# Tuning a minibinder against a Bacillota antibiotic biosynthesis monooxygenase

The target is an antibiotic biosynthesis monooxygenase from Bacillota.

Target sequence: MIKVIAKSIIKDGELEKVIDLYDELVQKTRQEDGCISYDLFQDINNENILTIVEQWESEEHLETHKKTVHFTRIVPQISDKRLNSEINILTKLK

Starting minibinder: DEAEYEKYYDEIEQRIWEKLKAMGFSDEEIEEFIEMFREFRSNGDPFKSLLDLVQEFLEELGEEYDEELFDQILSVIVDILIF

Computed backbone of the complex, before any changes:
């Protein structure tokens, strides 16, 4: 089981576009084999800080996700609208 | 031949540069890919993906389709972008 925590700081003026892009990405990603959960969160103190919390059955499922049409079409566009990002790819210890 | 990428390339583009250089691509080949990638990210074409971009790059190099090379390049890019 793999957990991904992906925090992004979005450029001023781009937030609505990024949320719209995430609408499709979240919906299609949740339909993938091996996707346990895929959820978008917004920081309650700073609306431009978005976090995706993902859970995958295996690293192989995560590798497949990165090569889907929806990932390869949408994620590059989102990446163009970030100021900064921080990502942790985690396995569960306890 | 040292890349001038530091002057005009963002952090993602710089990481792509480093990975493609480690794979053995020339500075000129990498500059071409980075220019293609930059336009791809900024234009938001709803019908184009990184799969299409990598294919176009290999076609411009004059290579017949090589599934292994295609997958290697794609993997490098998506590993940088997973976030």
């Amino acid at each position: 089981m793999i957990k991904v925590i992906a925090k992004s700081i979005i450029k001023d003026g781009e937030l609505e576009k990024v949320i719209d892009l995430y609408d499709e990405l979240v919906q299609k990603t949740r339909q993938e084999d091996g996707c346990i959960s895929y959820d978008l969160f917004q920081d309650i103190n700073n609306e431009n800080i978005l976090t995706i919390v993902e859970q995958w059955e295996s690293e192989e499922h995560l590798e497949t996700h990165k090569k889907t049409v929806h990932f390869t079409r949408i994620v590059p566009q989102i990446s163009d609208k970030r100021l900064n990002s921080e990502i942790n790819i985690l396995t569960k210890l306890k | 031949d040292e890349a001038e990428y530091e002057k005009y390339y963002d952090e993602i583009e710089q990481r792509i540069w480093e990975k493609l250089k480690a794979m053995g691509f020339s500075d000129e080949e990498i500059e071409e890919f980075i220019e293609m990638f930059r336009e791809f990210r900024s234009n938001g074409d709803p019908f184009k993906s990184l799969l299409d971009l990598v294919q176009e790059f290999l076609e411009e190099l004059g290579e017949e389709y090589d599934e292994e090379l295609f997958d290697q390049i794609l993997s490098v890019i998506v590993d940088i972008l997973i976030f």

All structures and outcomes here are computed, not measured, and real binding may differ.

## Trial 1: L51V and D79M

In the starting binder, our first incumbent, L51 (helix 3) rests against target T72. D79 (helix 4) forms a salt bridge with target K66, near the like-charged E63. What verdict would you give these mutations?

Result: Unfavourable; predicted binding goes down.

V51 only grazes T72, M79 finds no lasting partner, and helix 4 loses contacts with target K67. Shortening one side chain and uncharging the other may both cost grip.

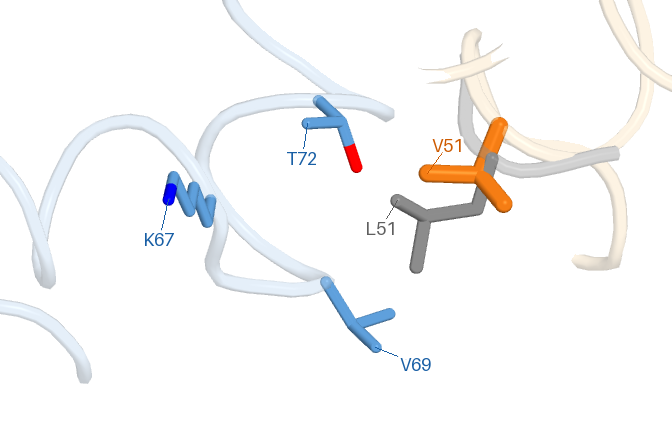
L51V near target K67, V69 and T72, with the old side chain gray, the new one orange and target residues blue. Throughout, dashed lines are the polar contacts of just the one model drawn; the text goes by what most predictions agree on, which may be fewer bonds.

## Trial 2: K48Q and D71G

Binder K48, in a loop, brushes target R73, and D71, in helix 4, brushes target K67. True or false: these mutations change binding very little.

Result: False; predicted binding deteriorates sharply.

The variant cannot be placed reliably. Such faint contacts hardly explain that, though glycine may destabilise helix 4.

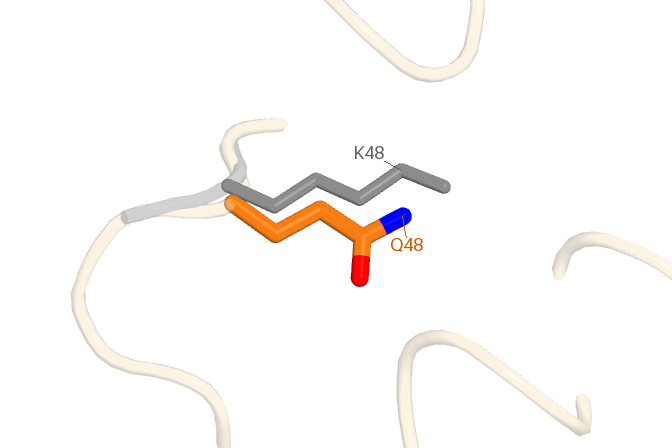
K48Q overlaid on the incumbent's pose, with no target residue close enough to draw.

## Trial 3: Y9R and I82M

Binder Y9 (helix 1) has no lasting target contact, while I82 (helix 4) leans on target K66. Do these mutations compromise recognition?

Result: No, predicted recognition improves, and this becomes the incumbent.

M82 keeps K66 and reaches I87 on a target strand, plausibly because methionine is longer and more flexible. R9 makes no lasting contact, but binder E2, E4 and Y5 now engage target K11, L83 and D80, respectively. Either mutation could be responsible.

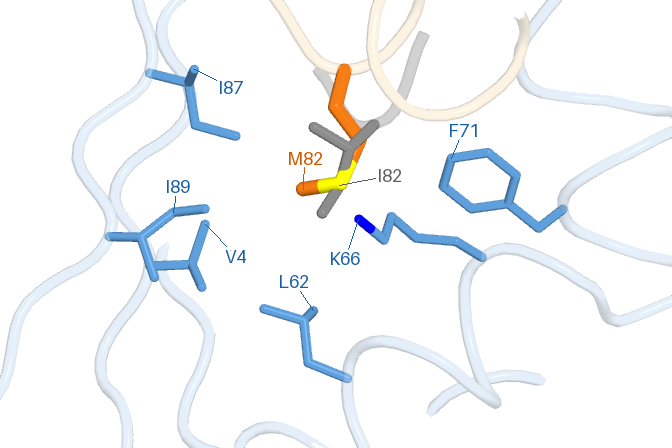
I82M among target V4, L62, K66, F71, I87 and I89.

## Trial 4: P46E and D71E

The binder's loop residue P46 makes a backbone hydrogen bond to target R73, and D71 now forms a salt bridge with target K67. Verdict on the pair?

Result: Detrimental, as modelled.

Both interactions survive, so the contacts leave the decline unexplained.

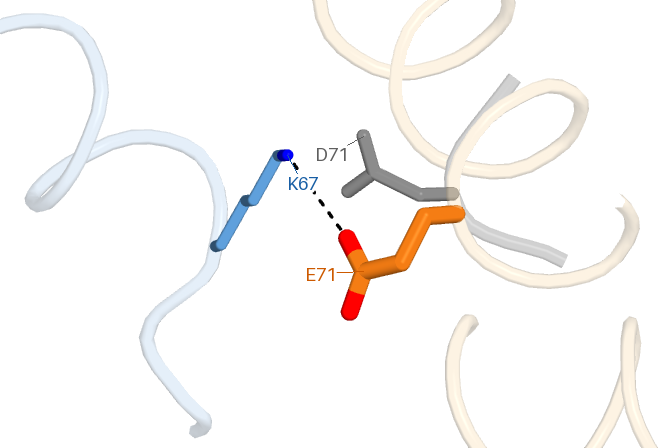
D71E beside target K67.

## Trial 5: D1K and P46V

The binder's first residue, D1, skims target L83, while P46 bonds to target R73 through the backbone. Any binding benefit from these mutations?

Result: None. They are a predicted liability.

K1 gains a salt bridge with target D12 and V46 keeps the backbone bond, but binder E4 leaves L83. An extra charge pair at a presumably mobile terminus may be worth little.

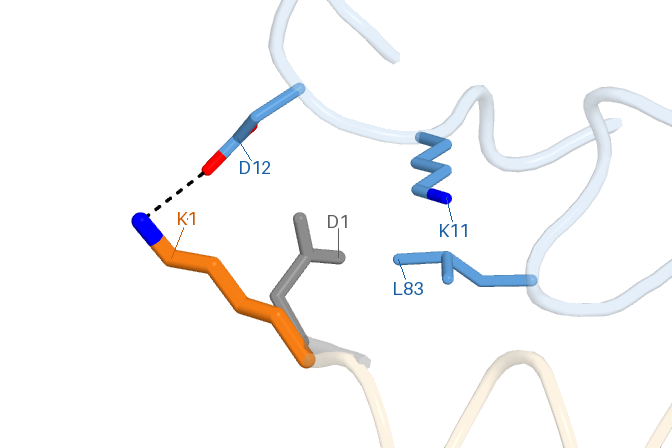
D1K near target K11, D12 and L83.

## Trial 6: D1S and P46E

The same binder positions change, one skimming target L83 and the other bonded to target R73. How would you judge this pair?

Result: Neutral; predicted binding is about flat, and the incumbent stays.

Both contacts persist, as one might expect of a backbone bond at 46. Tolerance of P46E here casts suspicion on D71E in trial 4, though it is never tested alone.

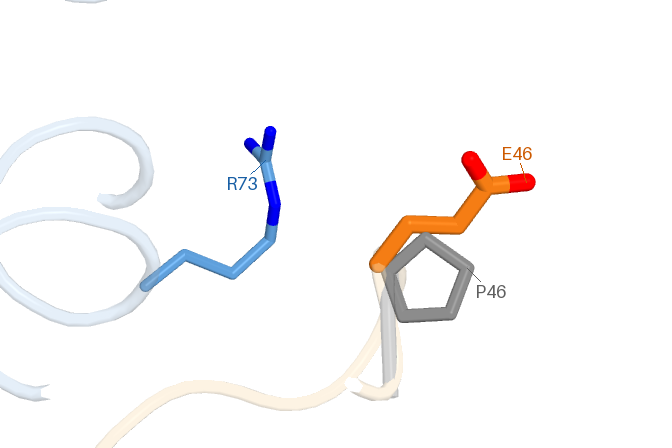
P46E beside target R73.

## Trial 7: R41W and S49R

Binder R41 (helix 2) lies against target P76, hydrogen-bonds to S79 and forms a salt bridge with D80. Binder S49, in a loop, nestles against target T72 and R73. True or false: these mutations leave binding much as it was.

Result: False; predicted binding falls steeply.

No dependable pose emerges. Tryptophan cannot reproduce arginine's charge pairing, and an arginine at 49 could crowd or repel R73.

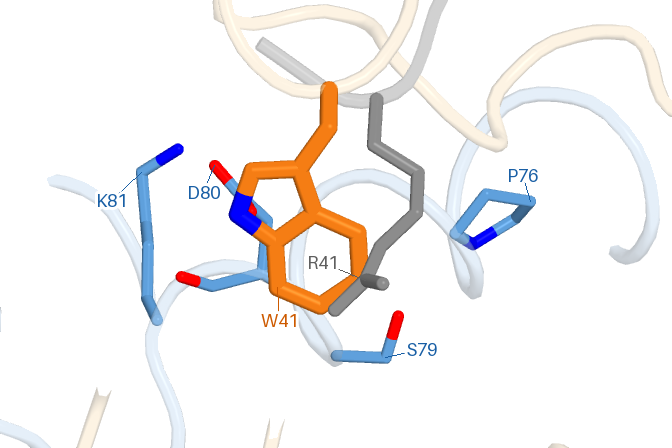
R41W overlaid on the incumbent's pose, near target P76, S79, D80 and K81.

## Trial 8: S49N and L51I

Binder S49 and L51 both sit against target T72, with S49 also meeting R73. Do these mutations compromise recognition?

Result: Yes, predicted recognition suffers.

N49 keeps its neighbours, but I51 only grazes target K67 and T72, and several helix 1 contacts vanish. Isoleucine, like valine in trial 1, branches close to the backbone, which may suit this spot poorly.

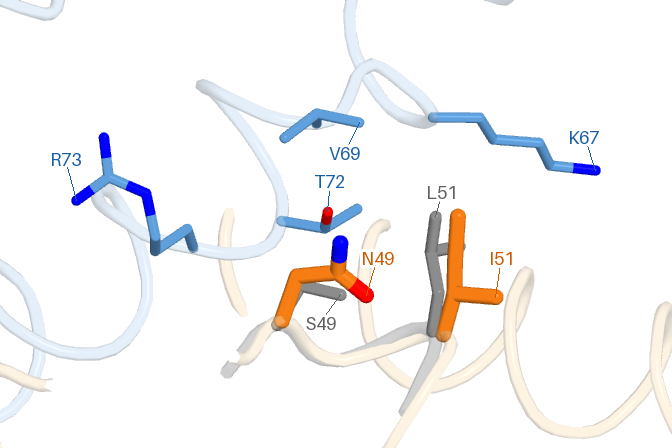
S49N and L51I near target K67, V69, T72 and R73.

## Trial 9: S42T and M82G

Binder S42 (helix 2) lightly touches target D80, and M82 spans target K66 and I87. Verdict?

Result: Strongly detrimental in the prediction.

The binder's placement becomes uncertain. Glycine removes a nonpolar side chain and may loosen the helix, although S42T could contribute too.

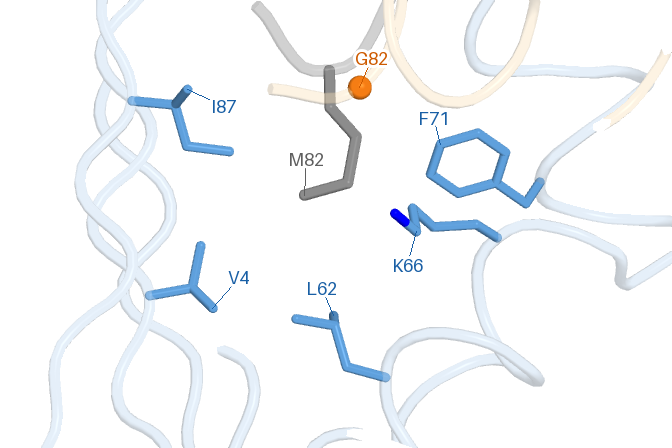
M82G overlaid on the incumbent's pose, amid target V4, L62, K66, F71 and I87.

## Trial 10: D1S and L50M

Binder D1 skims target L83. L50 (helix 3) shares a backbone-to-backbone hydrogen bond with target T72 and fits against T72 and P76. Is there any benefit here?

Result: None; the pair is predicted to hurt.

M50 retains leucine's contacts, while helix 1 loses links to target K11, R82 and L83. D1S was tolerated in trial 6, hinting that side-chain shape at 50 matters.

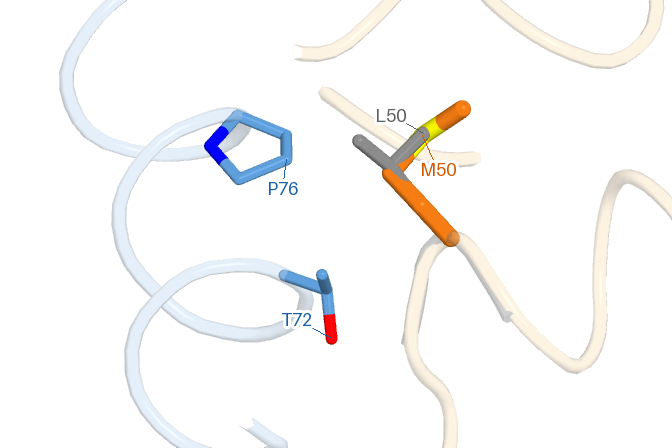
L50M against target T72 and P76.

## Trial 11: Y5I and L50I

Binder Y5 (helix 1) rests on target K11 and hydrogen-bonds to D80, while L50 holds target T72 and P76. What is your verdict?

Result: Very unfavourable; predicted binding drops a long way.

I50 keeps the same partners, but I5 loses both, and other helix 1 contacts go too. Isoleucine lacks tyrosine's reach and hydroxyl, and may also fit less well at 50.

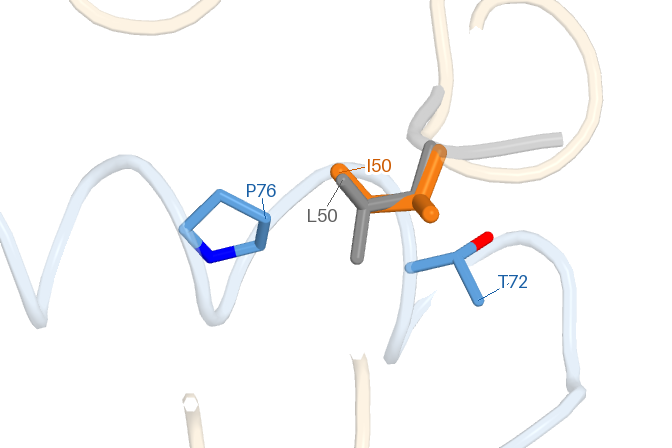
L50I against target T72 and P76.

## Trial 12: E2Q and F40V

Binder E2 (helix 1) forms a salt bridge with target K11, and F40 (helix 2) covers target P76. True or false: binding changes very little.

Result: True, as predicted; the incumbent stays.

V40 still meets P76. The salt bridge and other helix 1 contacts disappear, perhaps offset by binder N43 reaching target Q77 and binder L51 reaching target V69.

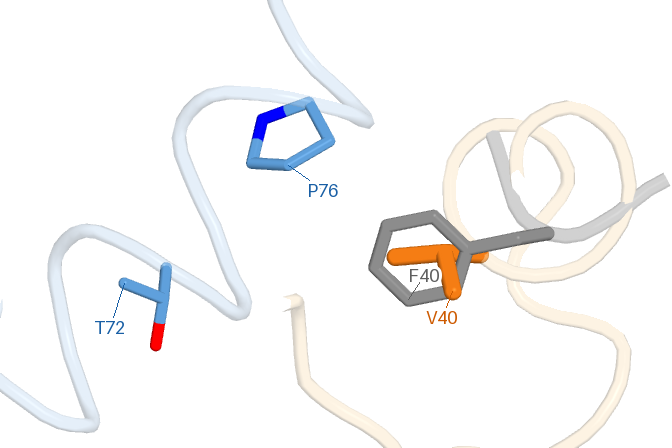
F40V near target T72 and P76.

## Trial 13: D1E and Y8F

Binder D1 skims target L83. Y8 (helix 1) lies along target residues 82 to 85, hydrogen-bonding to R82 and S85. Is recognition compromised?

Result: No, predicted recognition is essentially unaffected, and the incumbent remains.

Neither new residue holds a lasting contact, and binder E2, E4 and Y5 lose interactions too. Helix 1's contacts seem partly dispensable, so their loss alone probably does not explain earlier declines.

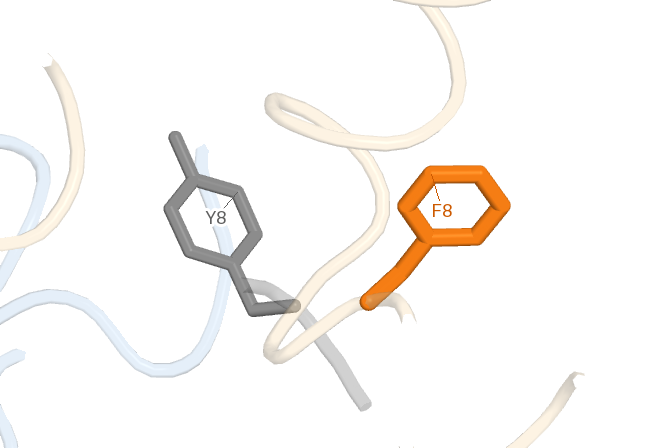
Y8F, with the old binder overlaid on the new pose and no target residue close enough to draw.

## Trial 14: E4A and L51Q

Binder E4 (helix 1) leans on target L83, and L51 on target T72. Verdict on these mutations?

Result: Beneficial in the prediction, making this the incumbent, with Y9R and I82M retained.

A4 still meets L83. Q51 stays against T72 and adds hydrogen bonds to it and to the backbone of target K67. An amide can satisfy polar groups that leucine only covers, a plausible reason for the gain, though E4A may share the credit.

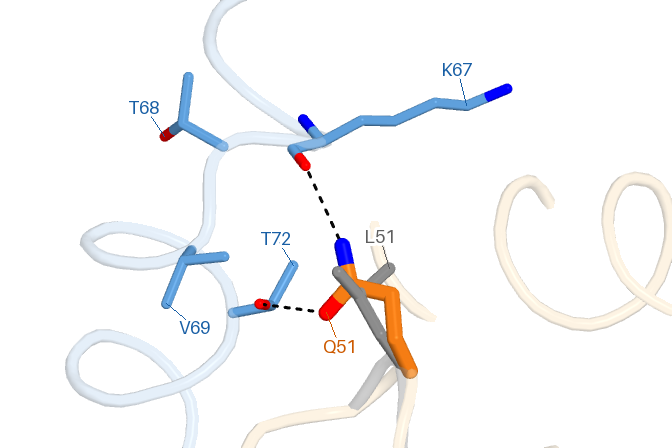
L51Q among target K67, T68, V69 and T72.

## Trial 15: L74A and F83L

Binder L74 (helix 4) lies against target K67, and the terminal F83 makes a backbone hydrogen bond to target S85. Any binding benefit?

Result: None. The predicted penalty is large.

L83 on the binder keeps that bond, but A74 loses K67. The binder's D71 salt bridge and L50's contact with target P76 also go. The larger leucine at 74 may help seat helices 3 and 4.

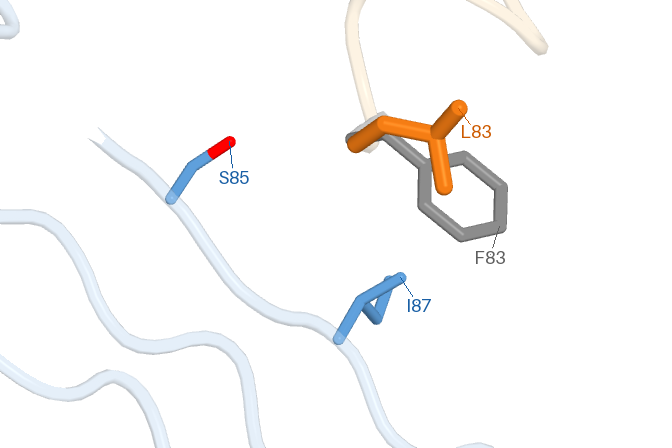
F83L near target S85 and I87.

## Trial 16: F40H and F83M

Binder F40 covers target P76, and F83 bonds to target S85 through the backbone. How would you rate this pair?

Result: Neutral; predicted binding holds roughly level, so the incumbent stands.

H40 leaves P76, M83 keeps the backbone bond, and binder P46 gains one to target Q77. Neither phenylalanine ring appears essential.

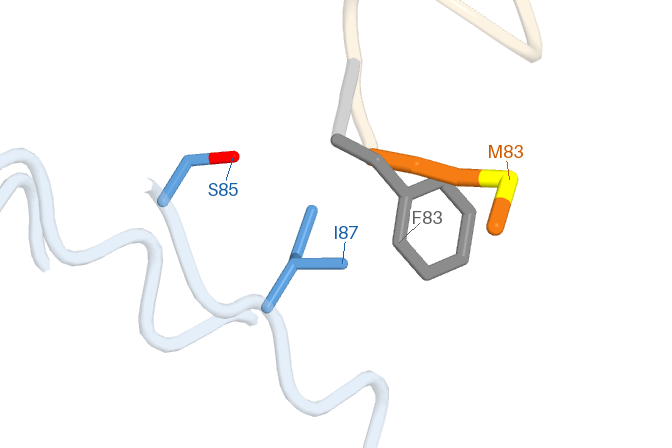
F83M near target S85 and I87.

## Trial 17: S49Q and M82E

Binder S49 now rests on target T72 alone, while M82 sits among target L62, K66 and I87. True or false: these mutations make little difference.

Result: False; predicted binding deteriorates badly.

There is no trustworthy pose. Despite the nearby lysine, burying glutamate beside leucine and isoleucine is probably costly, and glutamine may be too large at 49.

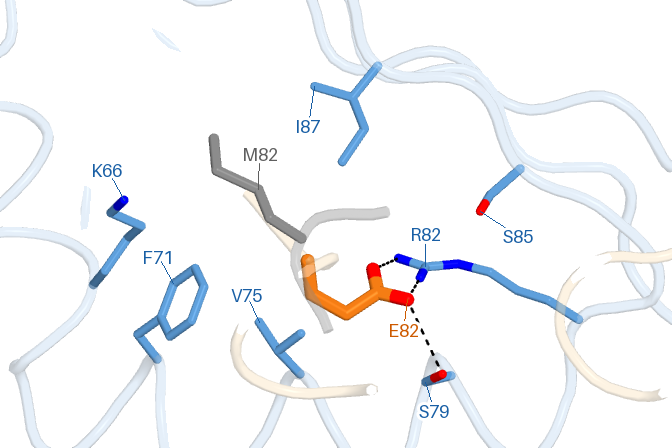
M82E with target K66, F71, V75, S79, R82, S85 and I87.

## Trial 18: R41Y and L50T

Binder R41 hydrogen-bonds to target S79 and lies against P76 and D80. Binder L50 holds target T72 and P76. Do these mutations compromise recognition?

Result: Yes, predicted recognition declines.

Y41 hydrogen-bonds to S79 and D80, and T50 adds a bond to T72's backbone, but both let go of P76. The new polar contacts apparently fail to repay the lost packing.

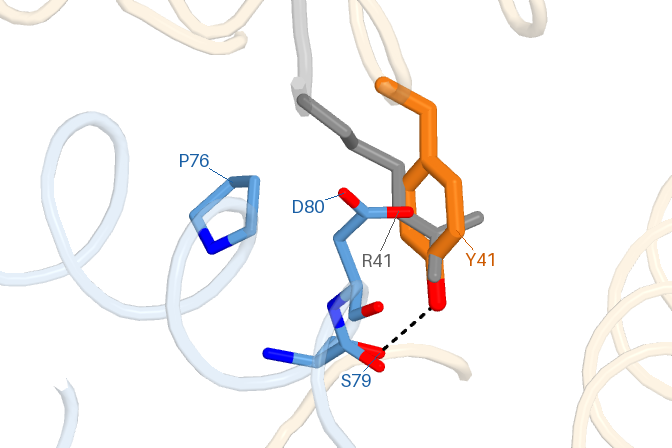
R41Y near target P76, S79 and D80.

## Trial 19: Y8W and R41M

Binder Y8 hydrogen-bonds to target R82 and S85, and binder R41 to target S79. Verdict?

Result: Detrimental, by prediction.

W8 stays along the same stretch but trades its bonds for one to S79's backbone. M41 keeps P76 and D80 as neighbours without hydrogen bonding, and binder A4 leaves target L83. Packing alone may not replace arginine's polar head.

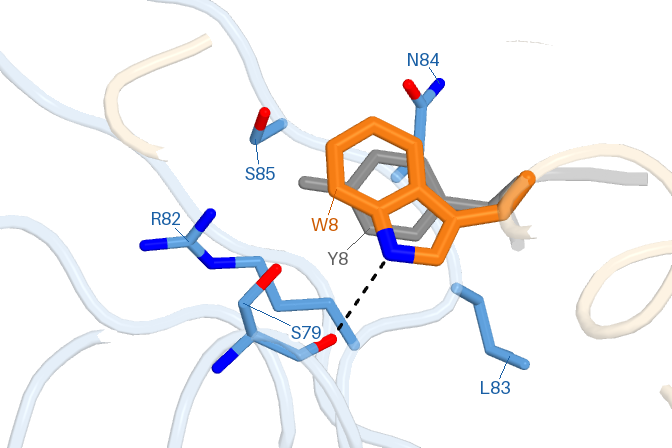
Y8W near target S79, R82, L83, N84 and S85.

## What this target wants from a binder

The best design comes from trial 14. It carries E4A, Y9R, L51Q and I82M, has a confidently modelled interface, and is predicted to bind far better than the start.

Final sequence: DEAAYEKYRDEIEQRIWEKLKAMGFSDEEIEEFIEMFREFRSNGDPFKSLQDLVQEFLEELGEEYDEELFDQILSVIVDILMF

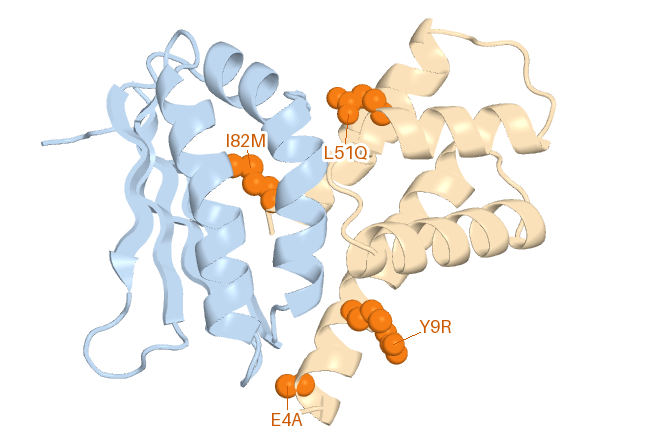
The final complex, with the target pale blue, the binder pale orange and the changed side chains as orange spheres.

Mutations came in pairs, so each preference is an inference. Along the target's helical face, the predictions favour arginine at binder position 41 for S79 and D80, a small serine at 49, and leucine at 50 against T72 and P76. At 51 they favour glutamine, able to hydrogen-bond to T72 and the K67 backbone.

On binder helix 4, they favour a flexible, nonpolar methionine at 82, reaching target L62, K66 and I87. They also favour keeping D71 and L74 beside target K67, and D79 paired with target K66. Helix 1 adds contacts through Y5 and Y8, though some appear expendable, and binder positions 1, 2, 40, 46 and 83 tolerate certain substitutions.

The predictions argue against glycine in helix 4, a negative charge at 82, larger residues at 49, valine or isoleucine at 51, and trading away the hold of residues 41 and 50 on target P76 for extra hydrogen bonds.